The target is the CRISPR-associated exonuclease Cas4 from Pyrobaculum.

Target sequence: MKHYLYCPGIIAAKRIGAEEPPAEYLSERRPLPPELAAGYRRVEAEVPLRRPSLRGVADYIAVDRWGGVVPIETKAGPGPPATPEIYQLAAYMWMAETRGPVRYGILIKDKPHTIPYTPDLAEALMTIIKNIAQIYAGRDPPYVTRRCAACGYARHCIYKNTRRA

Starting binder sequence: MSEEAKKLKKEFERLFKKAVKSGSKEAKKEVIKFMSENLDNEEFRDYLEYFFYKNSKKNKLAAILYAYFIELLWDYNSDREKLKEYVESL

A model of the two together, with the target as the first chain:
């Protein structure tokens, strides 16, 4: 999910067997604030989730007193939720529907941010998932980043430094 | 439910219906402000949680307001001695 939102060309590179460079993003998971956990009946850490075409490990899954399922992600750094972070959480919200009703998720940065699981967000997520699947099936990516110098896949990317209208 | 909580419920529902019909940012802000001013009433907090649980999947404004309500509760609980007392009682 995050790789697609940076550059769909990364998905095409993965299709031809390019290896992802080591990432330290798993070392960024932080403990859940106790006051947040106290608001839920149950909280599990490191929860594997899957649905057709998508899988991942959520930092936390909480269950509220009504049986609602709440994915929780922790990220380093200050500031408001960035778009890639919102869609990563949305992917966990979509996958978490296999465990119960999902109405929102929480993204914890410098403070907790609550992201509603609206129909608009769900529709946008489905479009991204469809596009990822099509790139894996051999279609060209719909755009490429202008920031190829910062991309760990640039060595193997046939779309490096191209521009799409 | 107490008479105070019933009055709060009625006013919330009036403001919510107004916001749904108008679609305006001002009407939405009015609902958020009303919730923020009345979090001291425990019965009203419980009503709001149930209201949003029932309505957030079928009403877009309710889903958006639910996120604001959760964040208002975080601010309310984080700045109050009640959270500290609750944790210490465990």
């Amino acid at each position: 999910m995050k790789h697609y939102l940076y550059c769909p060309g990364i998905i095409a590179a993965k299709r031809i067997g390019a290896e992802e460079p080591p990432a330290e993003y798993l070392s960024e998971r932080r403990p859940l604030p106790p006051e947040l956990a106290a608001g839920y009946r149950r909280v599990e850490a490191e929860v594997p989730l899957r649905r057709p075409s998508l899988r991942g490990v959520a930092d936390y899954i909480a269950v509220d007193r009504w049986g609602g399922v709440v994915p929780i992600e922790t990220k380093a750094g200050p500031g408001p939720p960035a778009t890639p972070e919102i869609y990563q959480l949305a992917a966990y919200m979509w996958m978490a529907e296999t465990r119960g009703p999902v109405r929102y998720g929480i993204l914890i940065k410098d403070k907790p941010h609550t992201i509603p699981y609206t129909p608009d967000l769900a529709e946008a997520l489905m479009t991204i998932i469809k596009n990822i699947a099509q790139i894996y099936a051999g279609r060209d990516p719909p755009y490429v980043t202008r920031r190829c110098a910062a991309c760990g896949y640039a060595r193997h990317c046939i779309y490096k430094n191209t521009r799409r209208a | 439910m107490s008479e105070e909580a019933k009055k709060l419920k009625k006013e919330f529902e009036r403001l919510f219906k107004k916001a749904v019909k108008s679609g305006s940012k001002e009407a939405k802000k009015e609902v958020i402000k009303f919730m923020s001013e009345n979090l001291d009433n425990e019965e009203f907090r419980d009503y709001l949680e149930y209201f949003f649980y029932k309505n957030s999947k079928k009403n877009k404004l309710a889903a958006i307001l639910y996120a604001y309500f959760i964040e208002l509760l975080w601010d309310y609980n984080s700045d109050r001695e009640k959270l500290k007392e609750y944790v210490e009682s465990l």

All structures and binding outcomes here were computed, not measured.

## Trial 1: position 57

The binder swap Lys57Ala, in helix 3, was predicted to diminish binding, so the starting design remained the running best. Lys57 had hydrogen-bonded to the backbone of target Val102 and rested against target Arg103. Alanine has neither the amino group nor the reach for this, which may be why the variant had no reliable modelled placement.

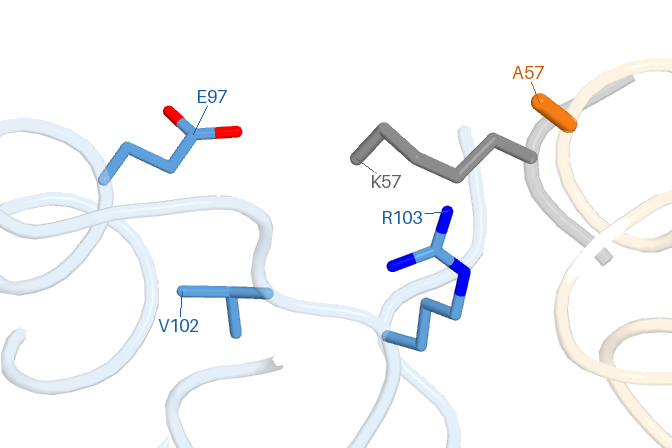
Lys57Ala on the earlier pose, with the old side chain gray, the new one orange, and target Glu97, Val102 and Arg103 blue. In every panel, a dashed line is a polar contact in that particular model; the description keeps to bonds found in a majority of the models.

## Trial 2: positions 53 and 57

Together, Tyr53Gln and Lys57Met were predicted to diminish binding and were dropped. Binder Tyr53, in helix 3, had packed against and hydrogen-bonded with target Trp66 and Arg103. Glutamine gave up the aromatic ring, while methionine removed the charge at 57. The resulting complex was uncertain, and either loss could have mattered.

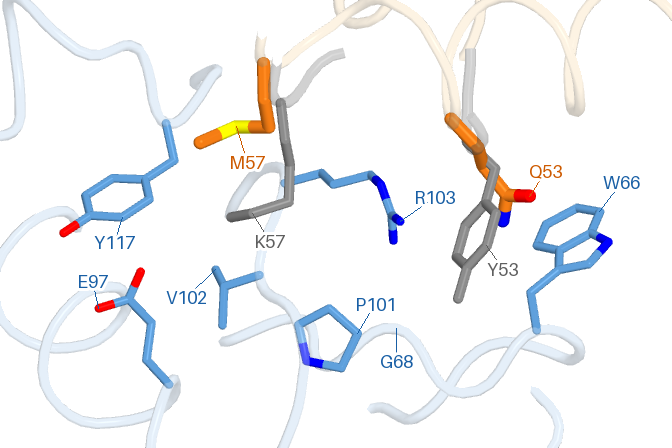
Tyr53Gln and Lys57Met, with target residues including Trp66, Val102 and Arg103.

## Trial 3: position 49

Glu49Ser, in helix 3, was predicted to boost binding greatly and joined the running best. The glutamate had formed a salt bridge with target Arg65, whereas serine hydrogen-bonded to neighbouring Trp66 and sat against it. Exposed salt bridges often contribute little because water competes for both charges, so a short polar group fitted to the tryptophan was plausibly worth more.

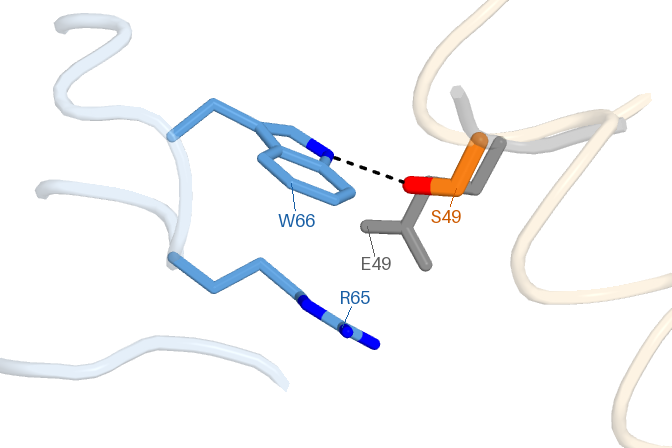
Glu49Ser beside target Arg65 and Trp66.

## Trial 4: positions 32 and 71

Combining Ile32Val with Glu71Asn was predicted to diminish binding sharply, and the running best stood. Binder Ile32, in helix 2, had no consistent contact with the target. Binder Glu71, in helix 4, had lain against target Thr114 and hydrogen-bonded to its backbone. The variant could not be placed with confidence. Shortening residue 71 is the more obvious suspect, although the valine could have disturbed the binder's own packing.

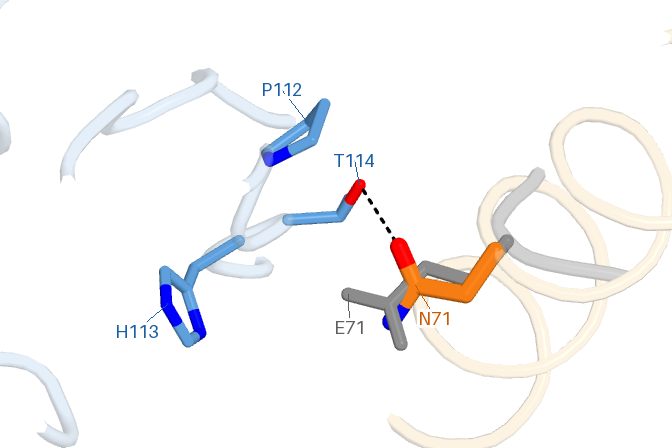
Glu71Asn beside target Pro112, His113 and Thr114.

## Trial 5: position 60

Lys60Ala, in helix 4, greatly diminished predicted binding and was not kept. The lysine had made a salt bridge with target Asp120, and no trustworthy arrangement emerged with alanine. A methyl group offers a carboxylate neither charge nor a hydrogen bond, suggesting that this site needed a polar partner.

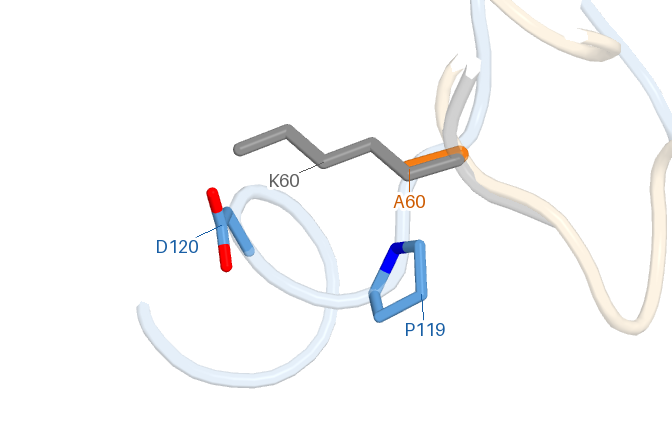
Lys60Ala on the earlier pose, with target Pro119 and Asp120.

## Trial 6: position 57

On its own, Lys57Tyr was predicted to diminish binding steeply, leaving the running best unchanged. In that design, Lys57 formed a salt bridge with target Glu97 and lay along target Arg103. A neutral tyrosine cannot keep the charge pair, which may have mattered in this background, but the variant's position was too uncertain to show its contacts.

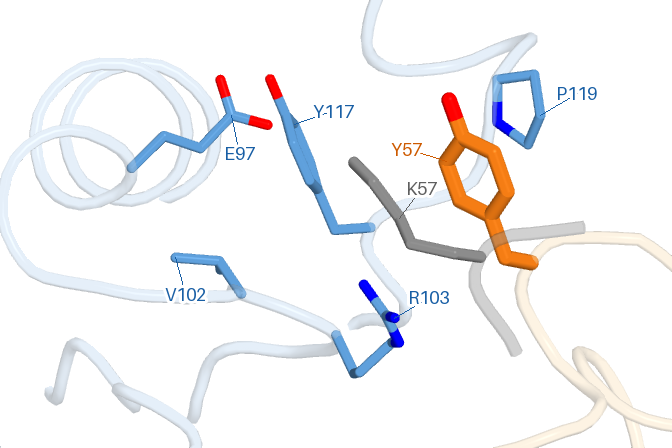
Lys57Tyr, with target residues including Glu97, Arg103 and Tyr117.

## Trial 7: positions 64 and 71

The pair Ile64Leu and Glu71Asn, both in helix 4, was predicted to diminish binding greatly and was discarded. Binder Ile64 had only grazed target Pro116, while Glu71 had bonded to the backbone of target Thr114. No dependable complex was obtained. Asn71 had now appeared in two poor variants, which raised suspicion without isolating its effect.

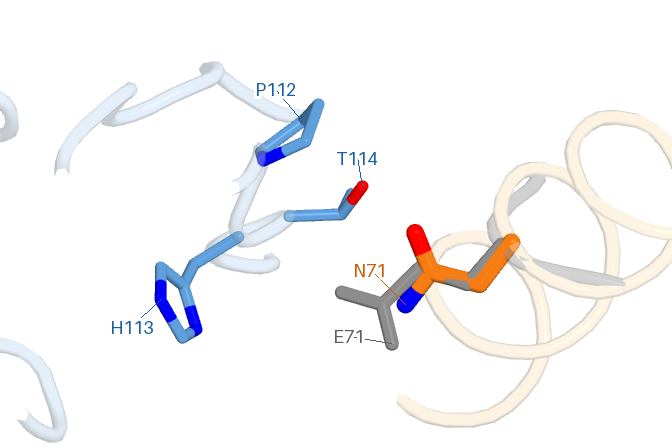
Glu71Asn on the earlier pose, with target Pro112, His113 and Thr114.

## Trial 8: positions 57 and 60

Lys57Tyr with Lys60Asn gave a large predicted boost to binding, and both swaps entered the running best. The salt bridges to target Glu97 and Asp120 disappeared. Binder Tyr57 still leaned on target Arg103, while Asn60 nestled against target Pro119 and Asp120, hydrogen-bonding to the aspartate's backbone and side chain. Elsewhere, binder Ala63 met target Thr118, Glu71 gained a hydrogen bond to target Thr114, and Tyr53 stopped packing against target Arg103.

Only Asn60 separated this variant from that of trial 6, so it made the difference when Tyr57 was present. Its short amide probably allowed helix 4 a snugger fit.

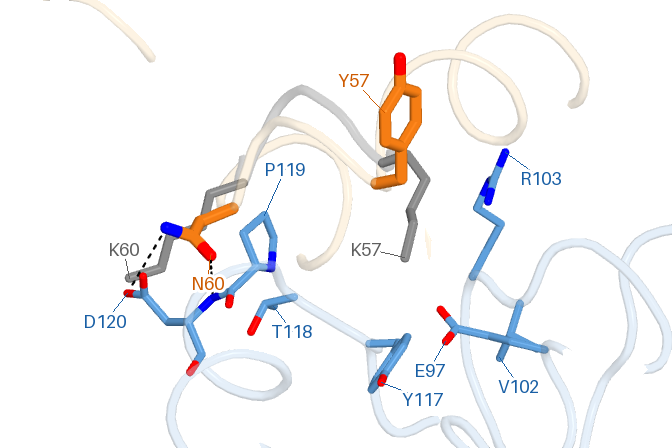
Lys60Asn and Lys57Tyr, with target residues including Glu97, Arg103, Pro119 and Asp120.

## Trial 9: position 49

Ser49Ile was predicted to diminish binding severely, so serine stayed. The binder adopted a different pose, with Ile49 against target Tyr143 instead of Trp66. Isoleucine is branched and has no side-chain hydrogen-bonding group, so it probably suited serine's place beside the tryptophan poorly.

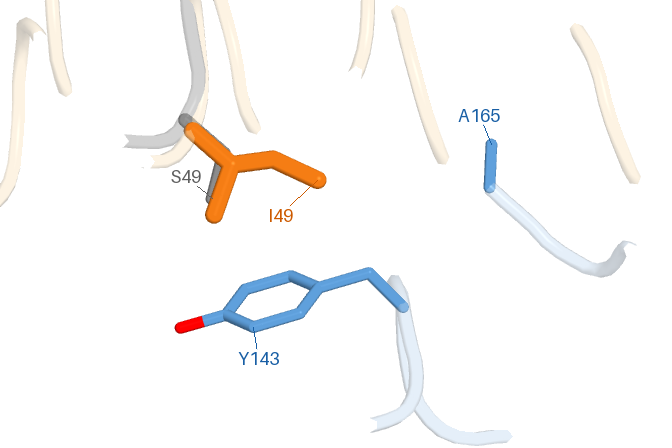
Ser49Ile, with the old binder laid onto the new pose, near target Tyr143 and Ala165.

## Trial 10: positions 57 and 60

With Tyr57Arg and Asn60Pro, predicted binding diminished greatly, and the running best held. Binder Arg57 formed a salt bridge with target Glu97 and kept the packing against Arg103, though this brought like charges together. Binder Pro60 made no lasting contact, giving up the asparagine's hold on target Pro119 and Asp120. Binder Ala63 also left target Thr118, while Tyr53 and Ser78 gained packing against target Arg103 and Glu35, respectively. Proline cannot donate hydrogen bonds and can distort a helix, making it the likelier cause.

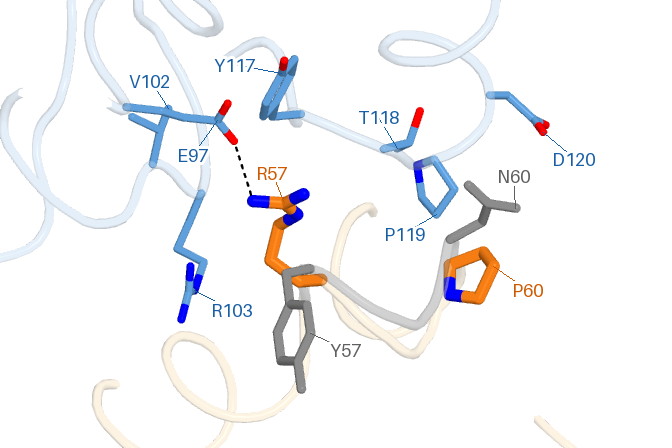
Tyr57Arg and Asn60Pro, with target residues including Glu97, Arg103, Pro119 and Asp120.

## Trial 11: positions 64 and 70

Ile64Leu plus Ile70Ser was predicted to diminish binding by a wide margin, and neither was retained. In helix 4, Ile64 had just brushed target Pro116 and Thr118, whereas Ile70 had covered the target's strand residues Tyr104 and Thr114. The variant found no convincing position. Serine would leave that surface poorly covered, although a contribution from Leu64 cannot be excluded.

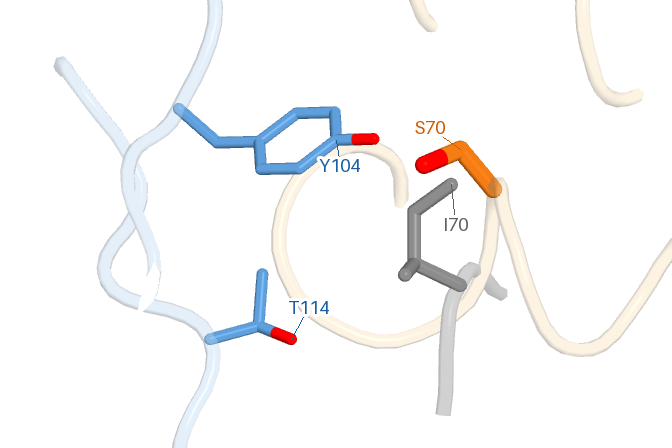
Ile70Ser on the earlier pose, with target Tyr104 and Thr114.

## Trial 12: positions 50 and 74

Introducing Tyr50Glu and Trp74Lys was predicted to diminish binding heavily, so the pair was set aside. Binder Tyr50, in helix 3, had rested on target Trp66, and Trp74, in helix 4, on target Leu36, Ile106 and Pro112. The new binding mode was unclear. Charged groups are costly to strip of water beside nonpolar surfaces, but the cost could not be assigned to either swap.

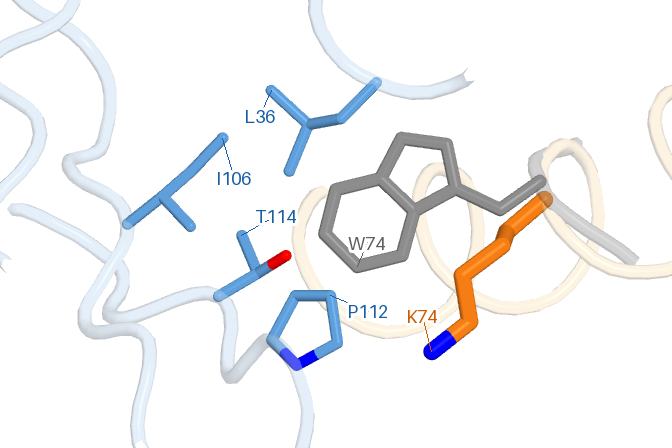
Trp74Lys on the earlier pose, with target Leu36, Ile106, Pro112 and Thr114.

## Trial 13: position 60

Asn60Phe sharply diminished predicted binding, and asparagine remained. A phenyl ring cannot reproduce the amide's hydrogen bonds to target Asp120 and may be too bulky beside Pro119. No reliable placement was available to check this, but the result agreed with the alanine and proline variants in pointing to a polar requirement.

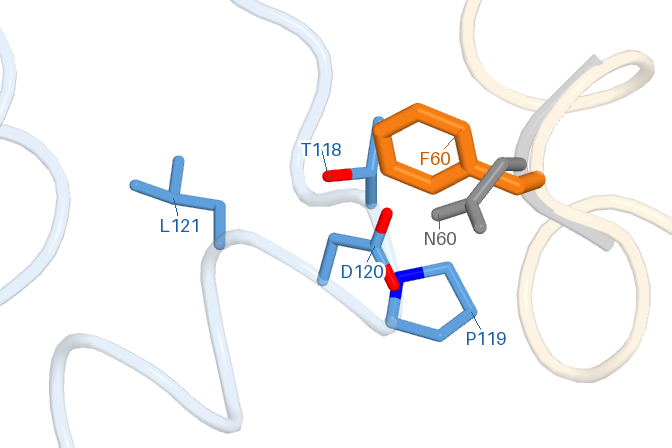
Asn60Phe on the earlier pose, with target Thr118, Pro119, Asp120 and Leu121.

## Trial 14: position 74

Trp74Arg was predicted to boost binding and was carried forward. Arginine preserved the packing against target Leu36 and Pro112, lost that against Ile106, and added a hydrogen bond to target Thr114. Its long side chain apparently replaced enough of the ring's surface while supplying a polar tip. Lysine, tried only alongside Tyr50Glu, has the same charge but lacks arginine's broad, flat hydrogen-bonding group.

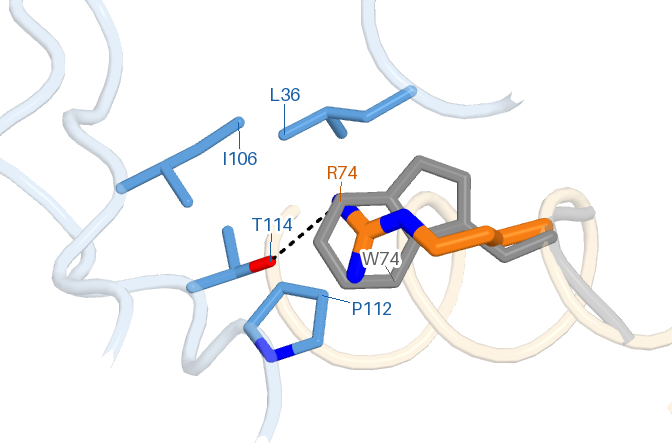
Trp74Arg among target Leu36, Ile106, Pro112 and Thr114.

## Trial 15: positions 57 and 66

Made together, Tyr57Arg and Tyr66Phe were predicted to boost binding, giving a new running best. Where Tyr57 had simply lain against target Arg103, arginine also paired with target Glu97 and packed against Tyr117, perhaps offsetting repulsion from Arg103. Binder Phe66, in helix 4, kept the tyrosine's contacts with target Arg103 and Tyr104.

Nearby, binder Tyr53 exchanged its hydrogen bond to the backbone of target Trp66 for one to Asp64 and gained contact with target Gly68. Binder Phe69 met target Trp66 as Tyr50 left it, and binder Asp46 lost its salt bridge to target Arg65. Neither swap alone can be credited, but Arg57 was evidently tolerated, adding to the case against Pro60 in trial 10.

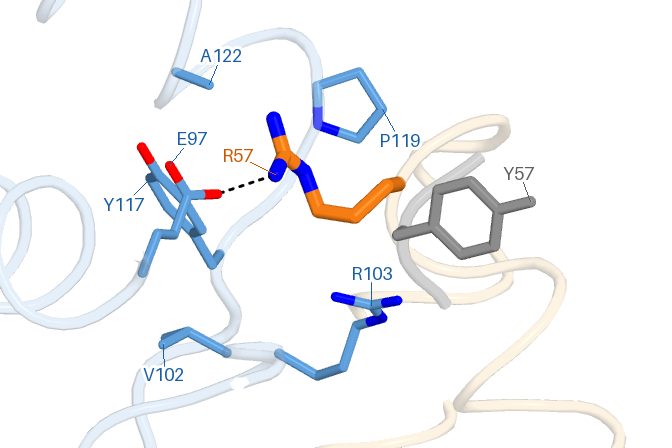
Tyr57Arg, with target residues including Glu97, Arg103 and Tyr117.

## Trial 16: positions 64 and 70

Ile64Ala with Ile70Trp was predicted to diminish binding greatly and was not adopted. Binder Ile64 had only skimmed target Pro116 and Thr118, while Ile70 had fitted among target Trp66, Tyr104 and Thr114. The variant's docking was uncertain. Tryptophan may have overfilled that space, much as serine may have underfilled it, but position 64 changed in both trials.

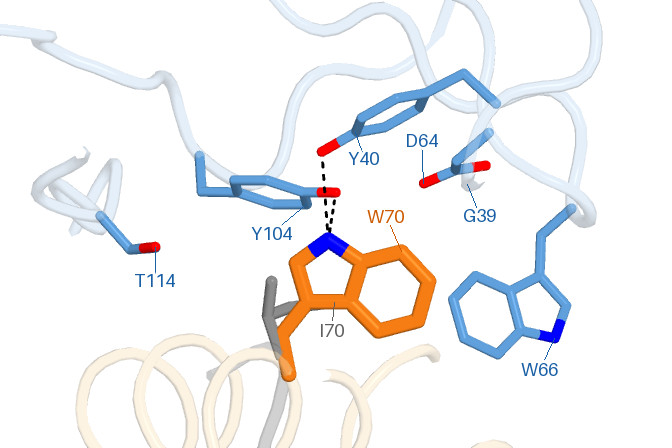
Ile70Trp, with target residues including Tyr40, Trp66, Tyr104 and Thr114.

## Trial 17: position 71

The swap Glu71Ile was predicted to diminish binding strongly, so glutamate was kept. Glu71 had packed against target Thr114 and hydrogen-bonded to both its backbone and its side chain. Isoleucine can make neither bond, and the variant yielded no well-defined complex. Taken with the asparagine variants, this suggested a need for both polarity and reach.

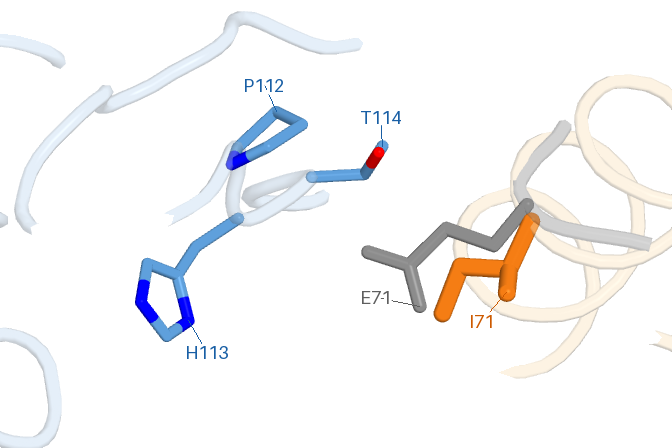
Glu71Ile on the earlier pose, with target Pro112, His113 and Thr114.

## The overall best

The design from trial 15 was the overall best. Its net swaps, Glu49Ser, Lys57Arg, Lys60Asn, Tyr66Phe and Trp74Arg, were together predicted to boost binding greatly over the start.

Final binder sequence: MSEEAKKLKKEFERLFKKAVKSGSKEAKKEVIKFMSENLDNEEFRDYLSYFFYKNSRKNNLAAILFAYFIELLRDYNSDREKLKEYVESL

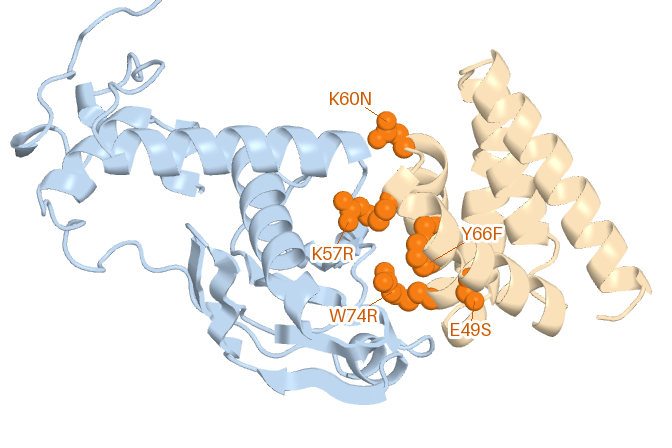
The whole final complex, with the target pale blue, the binder pale orange, and side chains that differ from the start as orange spheres.

## What this target wants

The predictions favor well-placed polar groups around a nonpolar centre on binder helices 3 and 4. The clearest preferences are a small serine at 49 against target Trp66, an asparagine at 60 bonding to target Asp120, and a glutamate at 71 reaching target Thr114. Arginine is favored at 74 beside target Leu36, although its hydrogen bond to Thr114 did not persist in the final model. At 57, a long, positive side chain appears to suit target Glu97, though tyrosine was workable alongside Asn60.

In the centre, the favored design sets binder Tyr53, Phe66, Phe69, Ile70 and Leu73 over target Trp66, Arg103 and Tyr104, with small alanines at 63 and 67 along target Thr114, Pro116 and Thr118. None of these binder positions was tested alone.

The predictions argue against isoleucine at 49 or 71, nonpolar residues at 60, and alanine at 57. Less firmly, because the swaps were paired, they discourage shortening residue 71, removing the ring at 53, or making residue 70 much smaller or larger.